Tuning a nanobody against a Bacillus cell division protein

The target is a cell division protein from Bacillus, or possibly one domain of it. The binding site is mostly helical, with acidic side chains set among hydrophobic ones. The binder is a nanobody that meets this surface mainly through its CDR2 and CDR3 loops.

Target sequence: MRQLTDVINQILEISTNEELNSELKQIKSDASFTSPELMHMRWDSTHDLLLDHTPNPINNEMVKIFSVFSTKSENEIRESFTEV

Starting nanobody: QVQLQESGGGLVQAGGSLTLSCAVSGLTSSTSGVGWFRQAPGKEREFVAAITRRGGSTYYTDSVKGRFTISRDNAKNTVFLQMNSLKPEDTAVYYCAATRRRALFNPELEGKYHYWGQGTQVTVSS

Computed backbone of the complex, before any changes:
């Protein structure tokens, strides 16, 4: 079972975005001792945060970050953001 | 600045239903995570329910689970609290609150919310 804090650590190894990284570190510090019900909200809120920091068109860094976050391939991520 | 306006409060008999609304206005670029809190006379304000900015997740305090439903309408920038099976213990002033942060992780903590409405009274008669 994947833990949100472990995923955030992986993202922090990729991301060069200082604002996003500051927010992710705060999420990590807040995530301790979370009930299963609250954890679902934390995953959803983290997804919203990543979307807020995603340029249009999506850049390579964010493609890697979403691939880690969702366990989808980078190709799948690019397709979900790309026009036909 | 974000502004919050509650509506829909009133007097209702025990077992009844009521829908509260929280209209969110101000910031042109985003909606914030929203929570509902309530304060009964002589008591500390307590968390009721929260919803994430895009509405993907909800969270409720145990005493309202199964009776209350939080939802939002993206087109109207409005968050709703549907309250069913109301009890006299639900009598309180209900406040909506929004965070300026883009992530809502500790929804029960008042300190995470930067914007607050004025409150709307809900009275449940026995």

Numbering runs sequentially along each chain and follows no antibody scheme. Every structure and every verdict on binding here is computed, not measured. Each step mutates the nanobody and is compared with the current lead, the best design up to that point.

1. Thr52 to Arg, Leu104 to Met and Phe105 to Val are made together. Thr52 hydrogen-bonds to target Asp44 and rests on Met41, the backbone of Leu104 bonds to target Ser45, and Phe105 lies against target Ile27, Arg42 and Ser45. The variant ranks worse and is dropped. It cannot be placed reliably on the target. A long arginine may crowd the threonine's site, and valine may leave the ring's space unfilled.

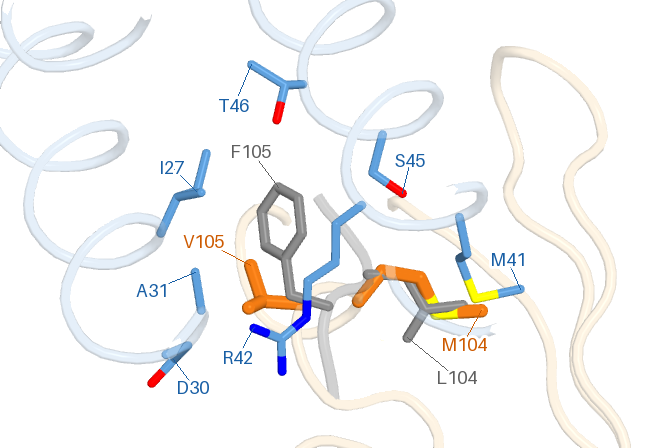
Phe105 to Val and Leu104 to Met, overlaid on the earlier pose near target Ile27, Arg42 and Ser45, with old side chains gray, new ones orange and target residues blue. Only one of the repeated predictions is pictured each time, with dashes for its possible hydrogen bonds; some don't hold up in repeat predictions, and the text doesn't count them.

2. The mutations are Arg102 to Leu, Glu108 to Leu and Lys112 to Arg. Arg102 forms salt bridges with target Glu19, Glu23 and Asp52, Glu108 has no lasting contact, and Lys112 grazes target Gln26. The modelled interaction gets stronger, and this becomes the current lead. Leu102 packs against target Asp48 and Leu49, Leu108 meets Leu38, and Arg112 pairs with Asp30. The added hydrophobic contact and new charge pair may together outweigh the lost salt bridges.

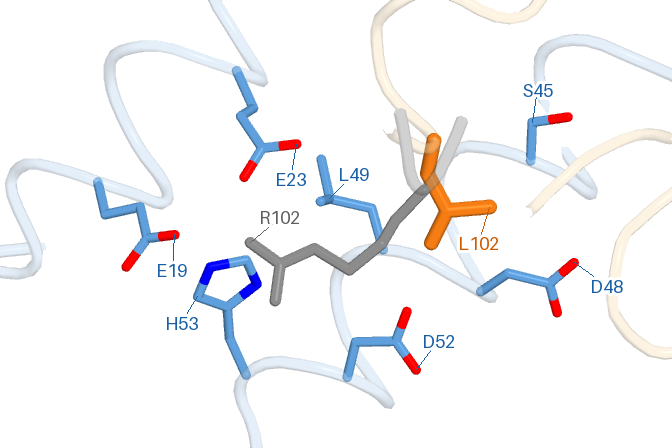
Arg102 to Leu, with target Glu19, Glu23, Asp48, Leu49 and Asp52.

3. Arg54 to Lys accompanies Asn106 to His and Arg112 to Gln. Arg54 bridges to target Asp48 and Asp52 and lies on Leu51, Asn106 contacts target Ser32 and Phe33, and Arg112 pairs with target Asp30. The variant scores far below the lead and is discarded. No dependable pose emerges. Lysine lacks arginine's broad hydrogen-bonding group and glutamine lacks its charge, so either could contribute.

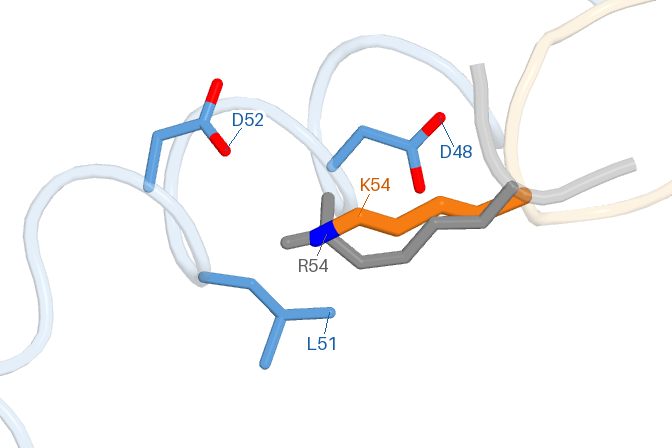
Arg54 to Lys, with target Asp48, Leu51 and Asp52.

4. This step makes Tyr59 to His, Phe105 to Tyr and Asn106 to Tyr. Tyr59 covers target Glu37, Leu38 and Met41, Phe105 now sits on Met41, and Asn106 hydrogen-bonds to target Ser32 beside Phe33. The combination is predicted to be harmful and is not kept. His59 retains the same neighbours, but Tyr105 lies against target Asp30 and Phe33, and Tyr106 only brushes Leu38. Binder Leu102 and Pro107 lose target Leu49 and Met41, respectively, suggesting that the tyrosines unseat CDR3.

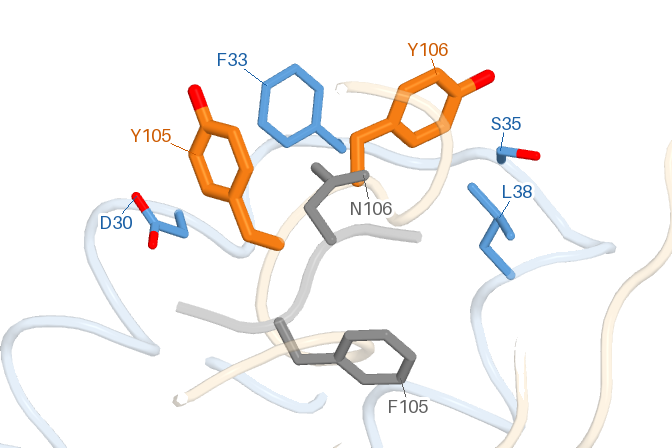
Phe105 to Tyr and Asn106 to Tyr, with the old binder overlaid on the new pose near target Asp30, Phe33 and Leu38.

5. CDR2 receives Ala50 to Ser, Arg54 to Gln and Tyr59 to Asn. Ala50 lightly touches target Met41, Arg54 engages target Asp48 and Asp52, and Tyr59 spans target Glu37, Leu38 and Met41. Predicted binding is much weaker, so the lead stands. The pose is uncertain. Losing a positive charge and an aromatic surface at once is a plausible cause.

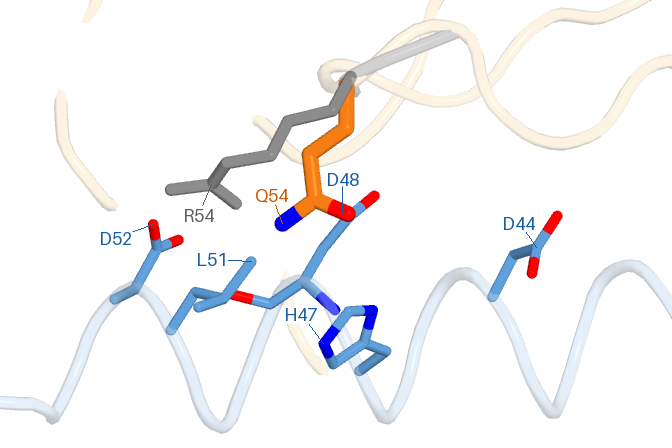
Arg54 to Gln, overlaid on the earlier pose near target Asp48, Leu51 and Asp52.

6. Asn106 to Leu is paired with Leu108 to Val. The asparagine contacts target Ser32 and Phe33, and the leucine rests on target Leu38. The variant ranks better and takes over as the current lead. Leu106 packs against target Asp30 and Arg42, Val108 just reaches Leu38, and binder Arg101 gains packing on target Glu23. Charged side chains have carbon stems, and leucine may profit from covering them.

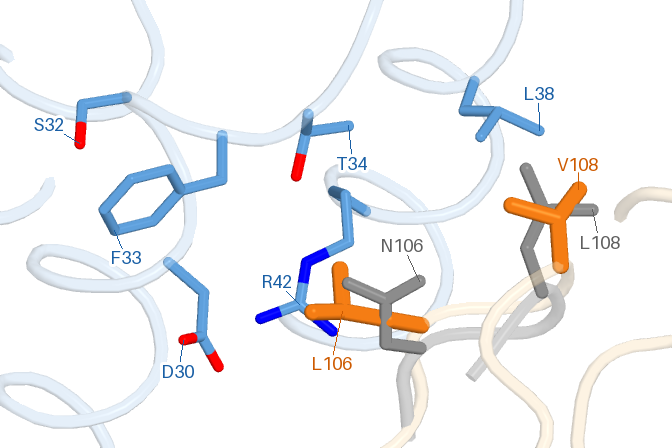
Asn106 to Leu and Leu108 to Val, with target Asp30, Phe33, Leu38 and Arg42.

7. Arg53 to Leu, Leu102 to Ser and Phe105 to Trp come together. Arg53 pairs with target Asp52, Leu102 lies on target Asp48 and Leu49, and Phe105 touches target Met41 while its backbone bonds to Arg42. The modelled interaction gets far weaker, and the mutations are dropped. With no trustworthy pose, lost charge, lost hydrophobic contact and an oversized ring all remain possible explanations.

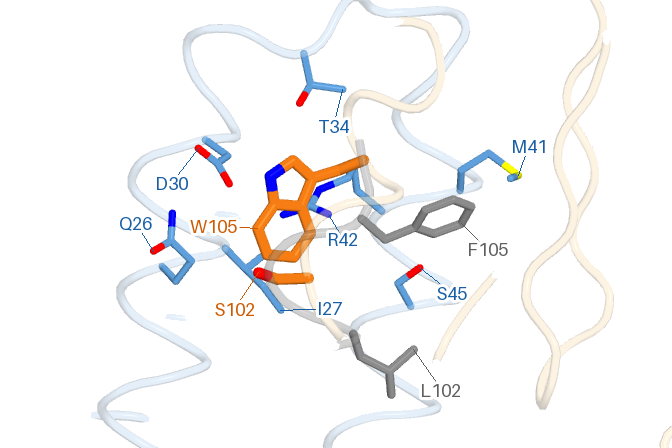
Phe105 to Trp and Leu102 to Ser, overlaid on the earlier pose near target Met41, Arg42 and Ser45.

8. The mutations are Thr52 to Asp, Gly56 to Pro and Leu106 to Phe. Thr52 and the Gly56 backbone hydrogen-bond to target Asp44, while Leu106 lies against target Asp30 and Arg42. This variant ranks far worse and is set aside. Its placement is unresolved. Aspartate would probably repel Asp44, and proline has no backbone NH to donate, though the phenylalanine may also matter.

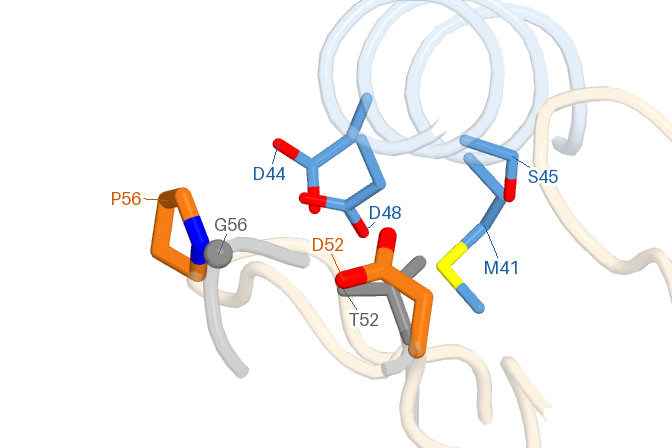
Thr52 to Asp and Gly56 to Pro, overlaid on the earlier pose near target Met41 and Asp44.

9. Leu102 to Arg, made alone, restores the starting residue where leucine packs against target Asp48 and Leu49. It is predicted to be very harmful, and leucine stays. The model finds no convincing pose. Despite the surrounding acids, this position appears to prefer hydrophobic packing, which suggests that Leu102 contributed to the gain in step 2.

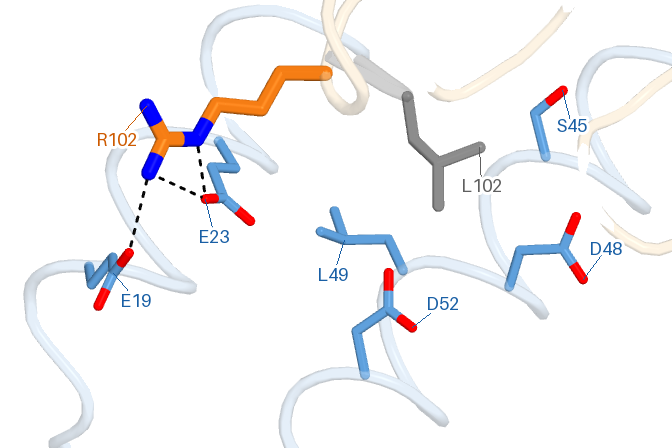
Leu102 to Arg, with target Glu23, Asp48, Leu49 and Asp52.

10. Arg53 to Lys alters a residue that lies on target Asp48 and forms a salt bridge with Asp52. The variant is predicted to bind more tightly and becomes the current lead. Lys53 keeps those contacts and adds a hydrogen bond from its backbone to target Asp48. The slimmer side chain may let the loop settle closer without sacrificing charge.

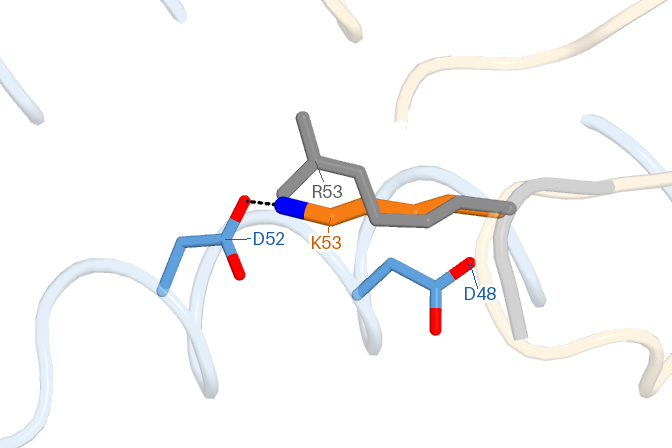
Arg53 to Lys, with target Asp48 and Asp52.

11. Leu102 to Arg is combined with Gly111 to Asp. Leu102 contacts target Asp48 and Leu49, whereas Gly111 has no stable partner. The result scores far below the lead and is not adopted. Arg102 moves to target Glu23, and Asp111 finds no steady contact. The pose shifts, and binder Thr52 and Gly56 lose their bonds to target Asp44, although binder Ser57 gains one. Losing the leucine could be explanation enough.

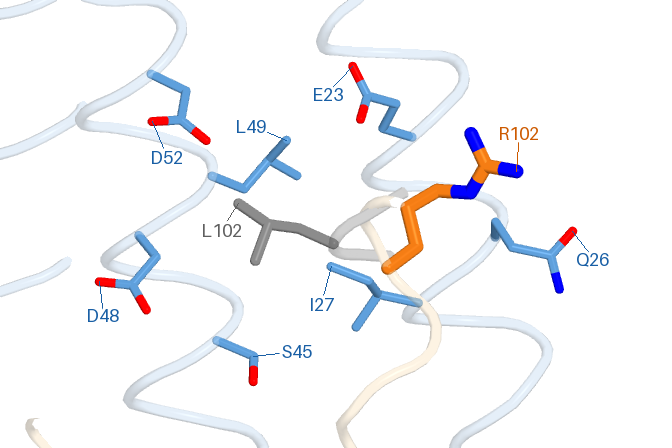
Leu102 to Arg, with target Glu23, Asp48, Leu49 and Asp52.

12. Leu102 to Arg is now made alone in the lead carrying Lys53, again replacing the side chain on target Asp48 and Leu49. The variant ranks far worse, so the lead is unchanged. Arg102 merely skims target Gln26. Binder Ala103 leaves target Glu23 and Gln26, and the Phe105 backbone loses its bond to target Arg42. Leucine therefore seems to hold the neighbouring stretch of CDR3 in place.

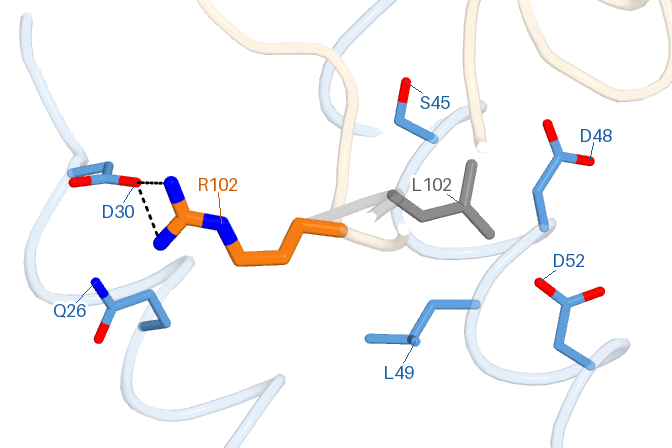
Leu102 to Arg, with target Gln26, Asp48 and Leu49.

13. Ile51 to Val and Thr52 to Ser each remove a methyl group. Ile51 grazes target Met41, while Thr52 packs against Met41 and Asp44 and hydrogen-bonds to the latter. Together they are predicted to be strongly harmful and are discarded. Val51 still grazes Met41, and Ser52 keeps the hydrogen bond but not the packing. Binder Lys53 and Gly56 lose their backbone bonds to target Asp48 and Asp44. The missing bulk may loosen CDR2.

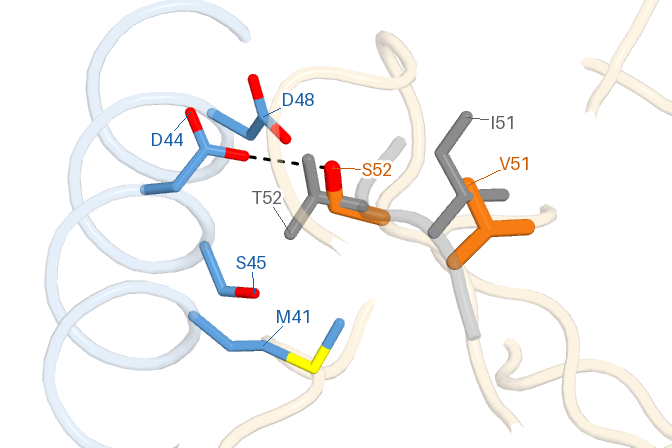
Thr52 to Ser and Ile51 to Val, with target Met41, Asp44 and Asp48.

14. Val108 to Leu lengthens a side chain that now rests on target Leu38. The mutation is predicted to be harmless but no improvement, so valine stays. Leucine packs against the same residue. Either hydrophobic side chain seems adequate, which points to Leu106 as the likelier source of the gain in step 6.

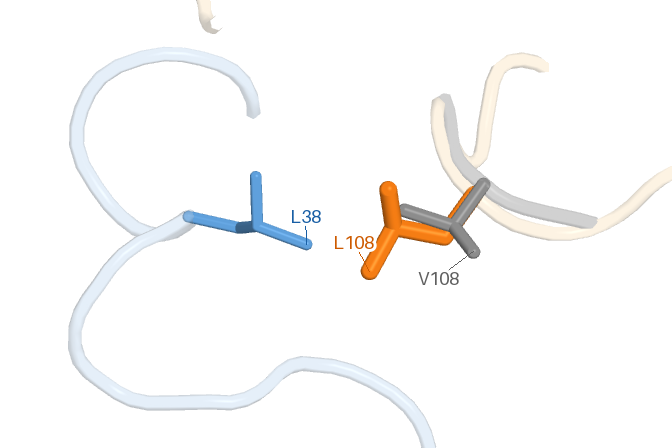
Val108 to Leu, with target Leu38.

15. Arg101 to Asn replaces a residue that lies along target Glu23 and forms a salt bridge with it. The modelled interaction weakens sharply, and arginine is retained. Asn101 hardly reaches Glu23, and binder Thr52 and Gly56 lose their bonds to target Asp44. Arginine's length and charge probably steady the whole binder from this edge of the site.

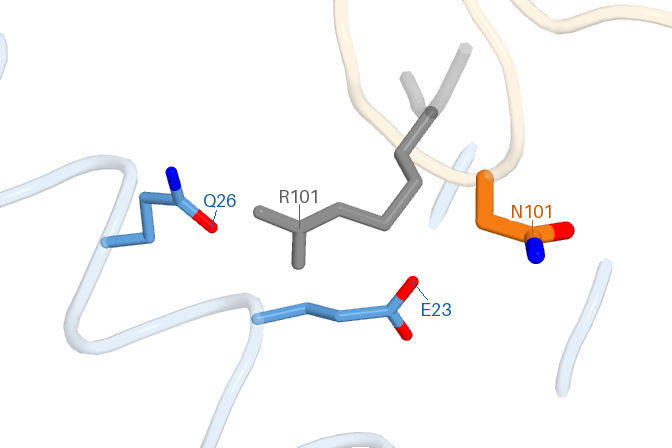
Arg101 to Asn, with target Glu23 and Gln26.

16. Ala103 to Asn enlarges a residue nestled among target Glu23, Gln26 and Ile27. The variant scores well below the lead and is dropped. Asn103 makes only glancing contact with target Gln26 and Asp30, and binder Leu106 comes away from target Asp30 and Arg42. The niche seems too tight for a larger, polar group.

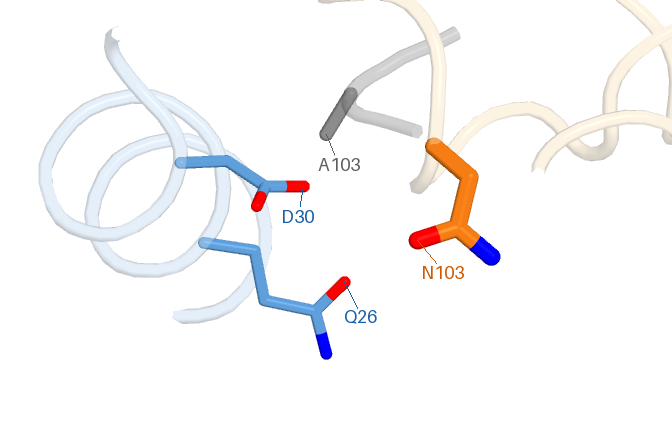
Ala103 to Asn, with the old binder overlaid on the new pose near target Gln26 and Asp30.

17. Tyr59 to Leu is made with Pro107 to Lys. Both old residues cover target Leu38 and Met41, and the tyrosine also meets Glu37. Predicted binding is far weaker, and neither mutation is kept. Leu59 preserves the contacts, but Lys107 only brushes target Phe33, and binder Ala103 and Leu104 lose packing around target Glu23, Gln26 and Ile27. Proline may both cover the hydrophobic patch and shape CDR3, although its role is not isolated.

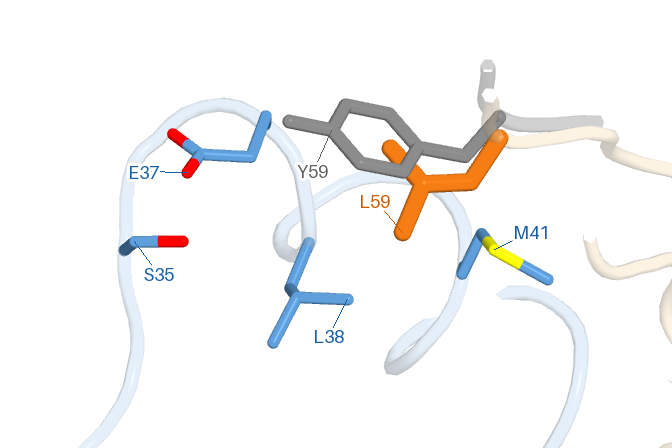
Tyr59 to Leu, with target Glu37, Leu38 and Met41.

18. This step combines Lys53 to Trp, Leu102 to Arg and Phe105 to Tyr. Lys53 pairs with target Asp52, Leu102 sits on target Asp48 and Leu49, and Phe105 contacts target Met41 and Arg42. The variant ranks far worse and is rejected. No reliable complex is modelled. Arg102 is already costly alone, so little can be inferred about the other mutations.

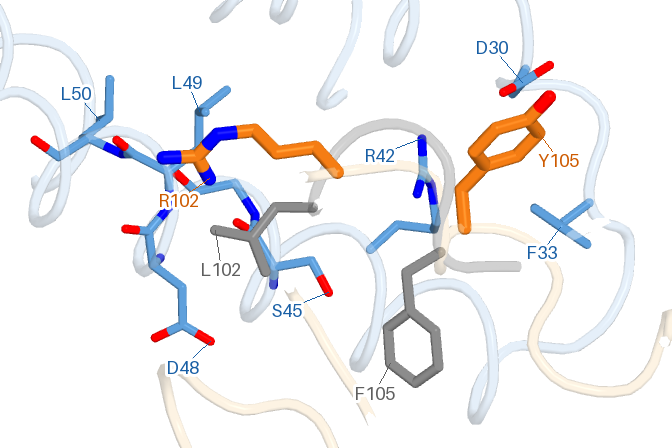
Phe105 to Tyr and Leu102 to Arg, overlaid on the earlier pose near target Arg42, Asp48 and Leu49.

19. The mutations are Thr52 to Val, Arg54 to Asn and Phe105 to Gly. Thr52 bonds to target Asp44, Arg54 bridges to target Asp48 and Asp52, and Phe105 packs against target Met41. The variant is predicted to bind far more weakly, leaving the lead in place. Its pose is undetermined. A hydroxyl, a charge and a ring disappear together, and any of them could matter.

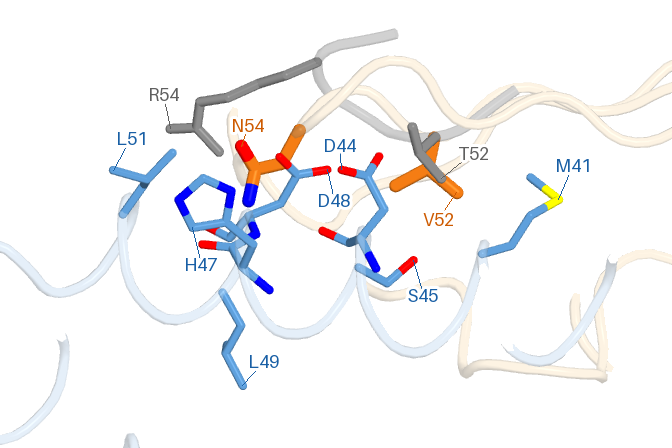
Arg54 to Asn and Thr52 to Val, overlaid on the earlier pose near target Asp44, Asp48 and Leu51.

The best design overall comes from step 10. It differs from the start by Arg53 to Lys, Arg102 to Leu, Asn106 to Leu, Glu108 to Val and Lys112 to Arg. It ranks far better than the starting nanobody, and its interface is predicted with confidence.

Final nanobody: QVQLQESGGGLVQAGGSLTLSCAVSGLTSSTSGVGWFRQAPGKEREFVAAITKRGGSTYYTDSVKGRFTISRDNAKNTVFLQMNSLKPEDTAVYYCAATRRLALFLPVLEGRYHYWGQGTQVTVSS

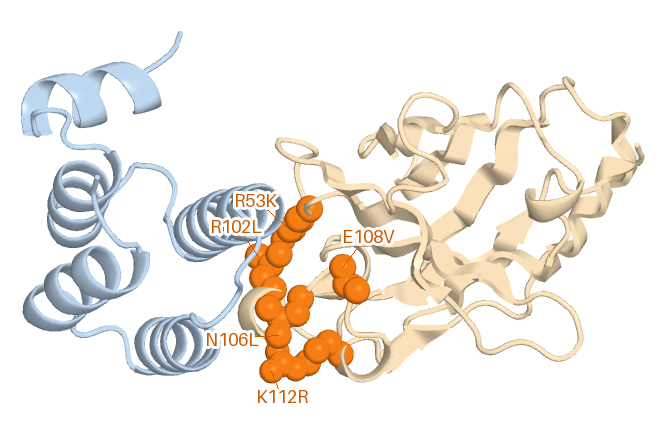
The final complex, with the target pale blue, the binder pale orange and side chains that differ from the start as orange spheres.

The predictions favor a binder that combines well-placed positive charges with close hydrophobic packing. In CDR2, Lys53 and Arg54 address target Asp48 and Asp52, while Thr52 and the backbones of Gly56 and Ser57 hydrogen-bond to target Asp44. Binder Arg101, Arg112 and framework Lys65 pair with target Glu23, Asp30 and Glu37, respectively.

Elsewhere, the favored side chains are nonpolar: leucine at binder position 102 against target Leu49, a small alanine at 103 beside target Ile27, and leucine at 106 against target Asp30, Phe33 and Arg42. Binder Tyr59, Phe105, Pro107 and either valine or leucine at 108 cover the patch formed by target Leu38 and Met41.

The clearest things to avoid in the binder are arginine at 102 and asparagine at 101 or 103, each predicted to be very harmful alone. Replacing Thr52, Arg54, Tyr59 or Phe105 also fares poorly, though only ever alongside other mutations. Even on this acidic surface, positive charge is favored only where it does not displace good packing.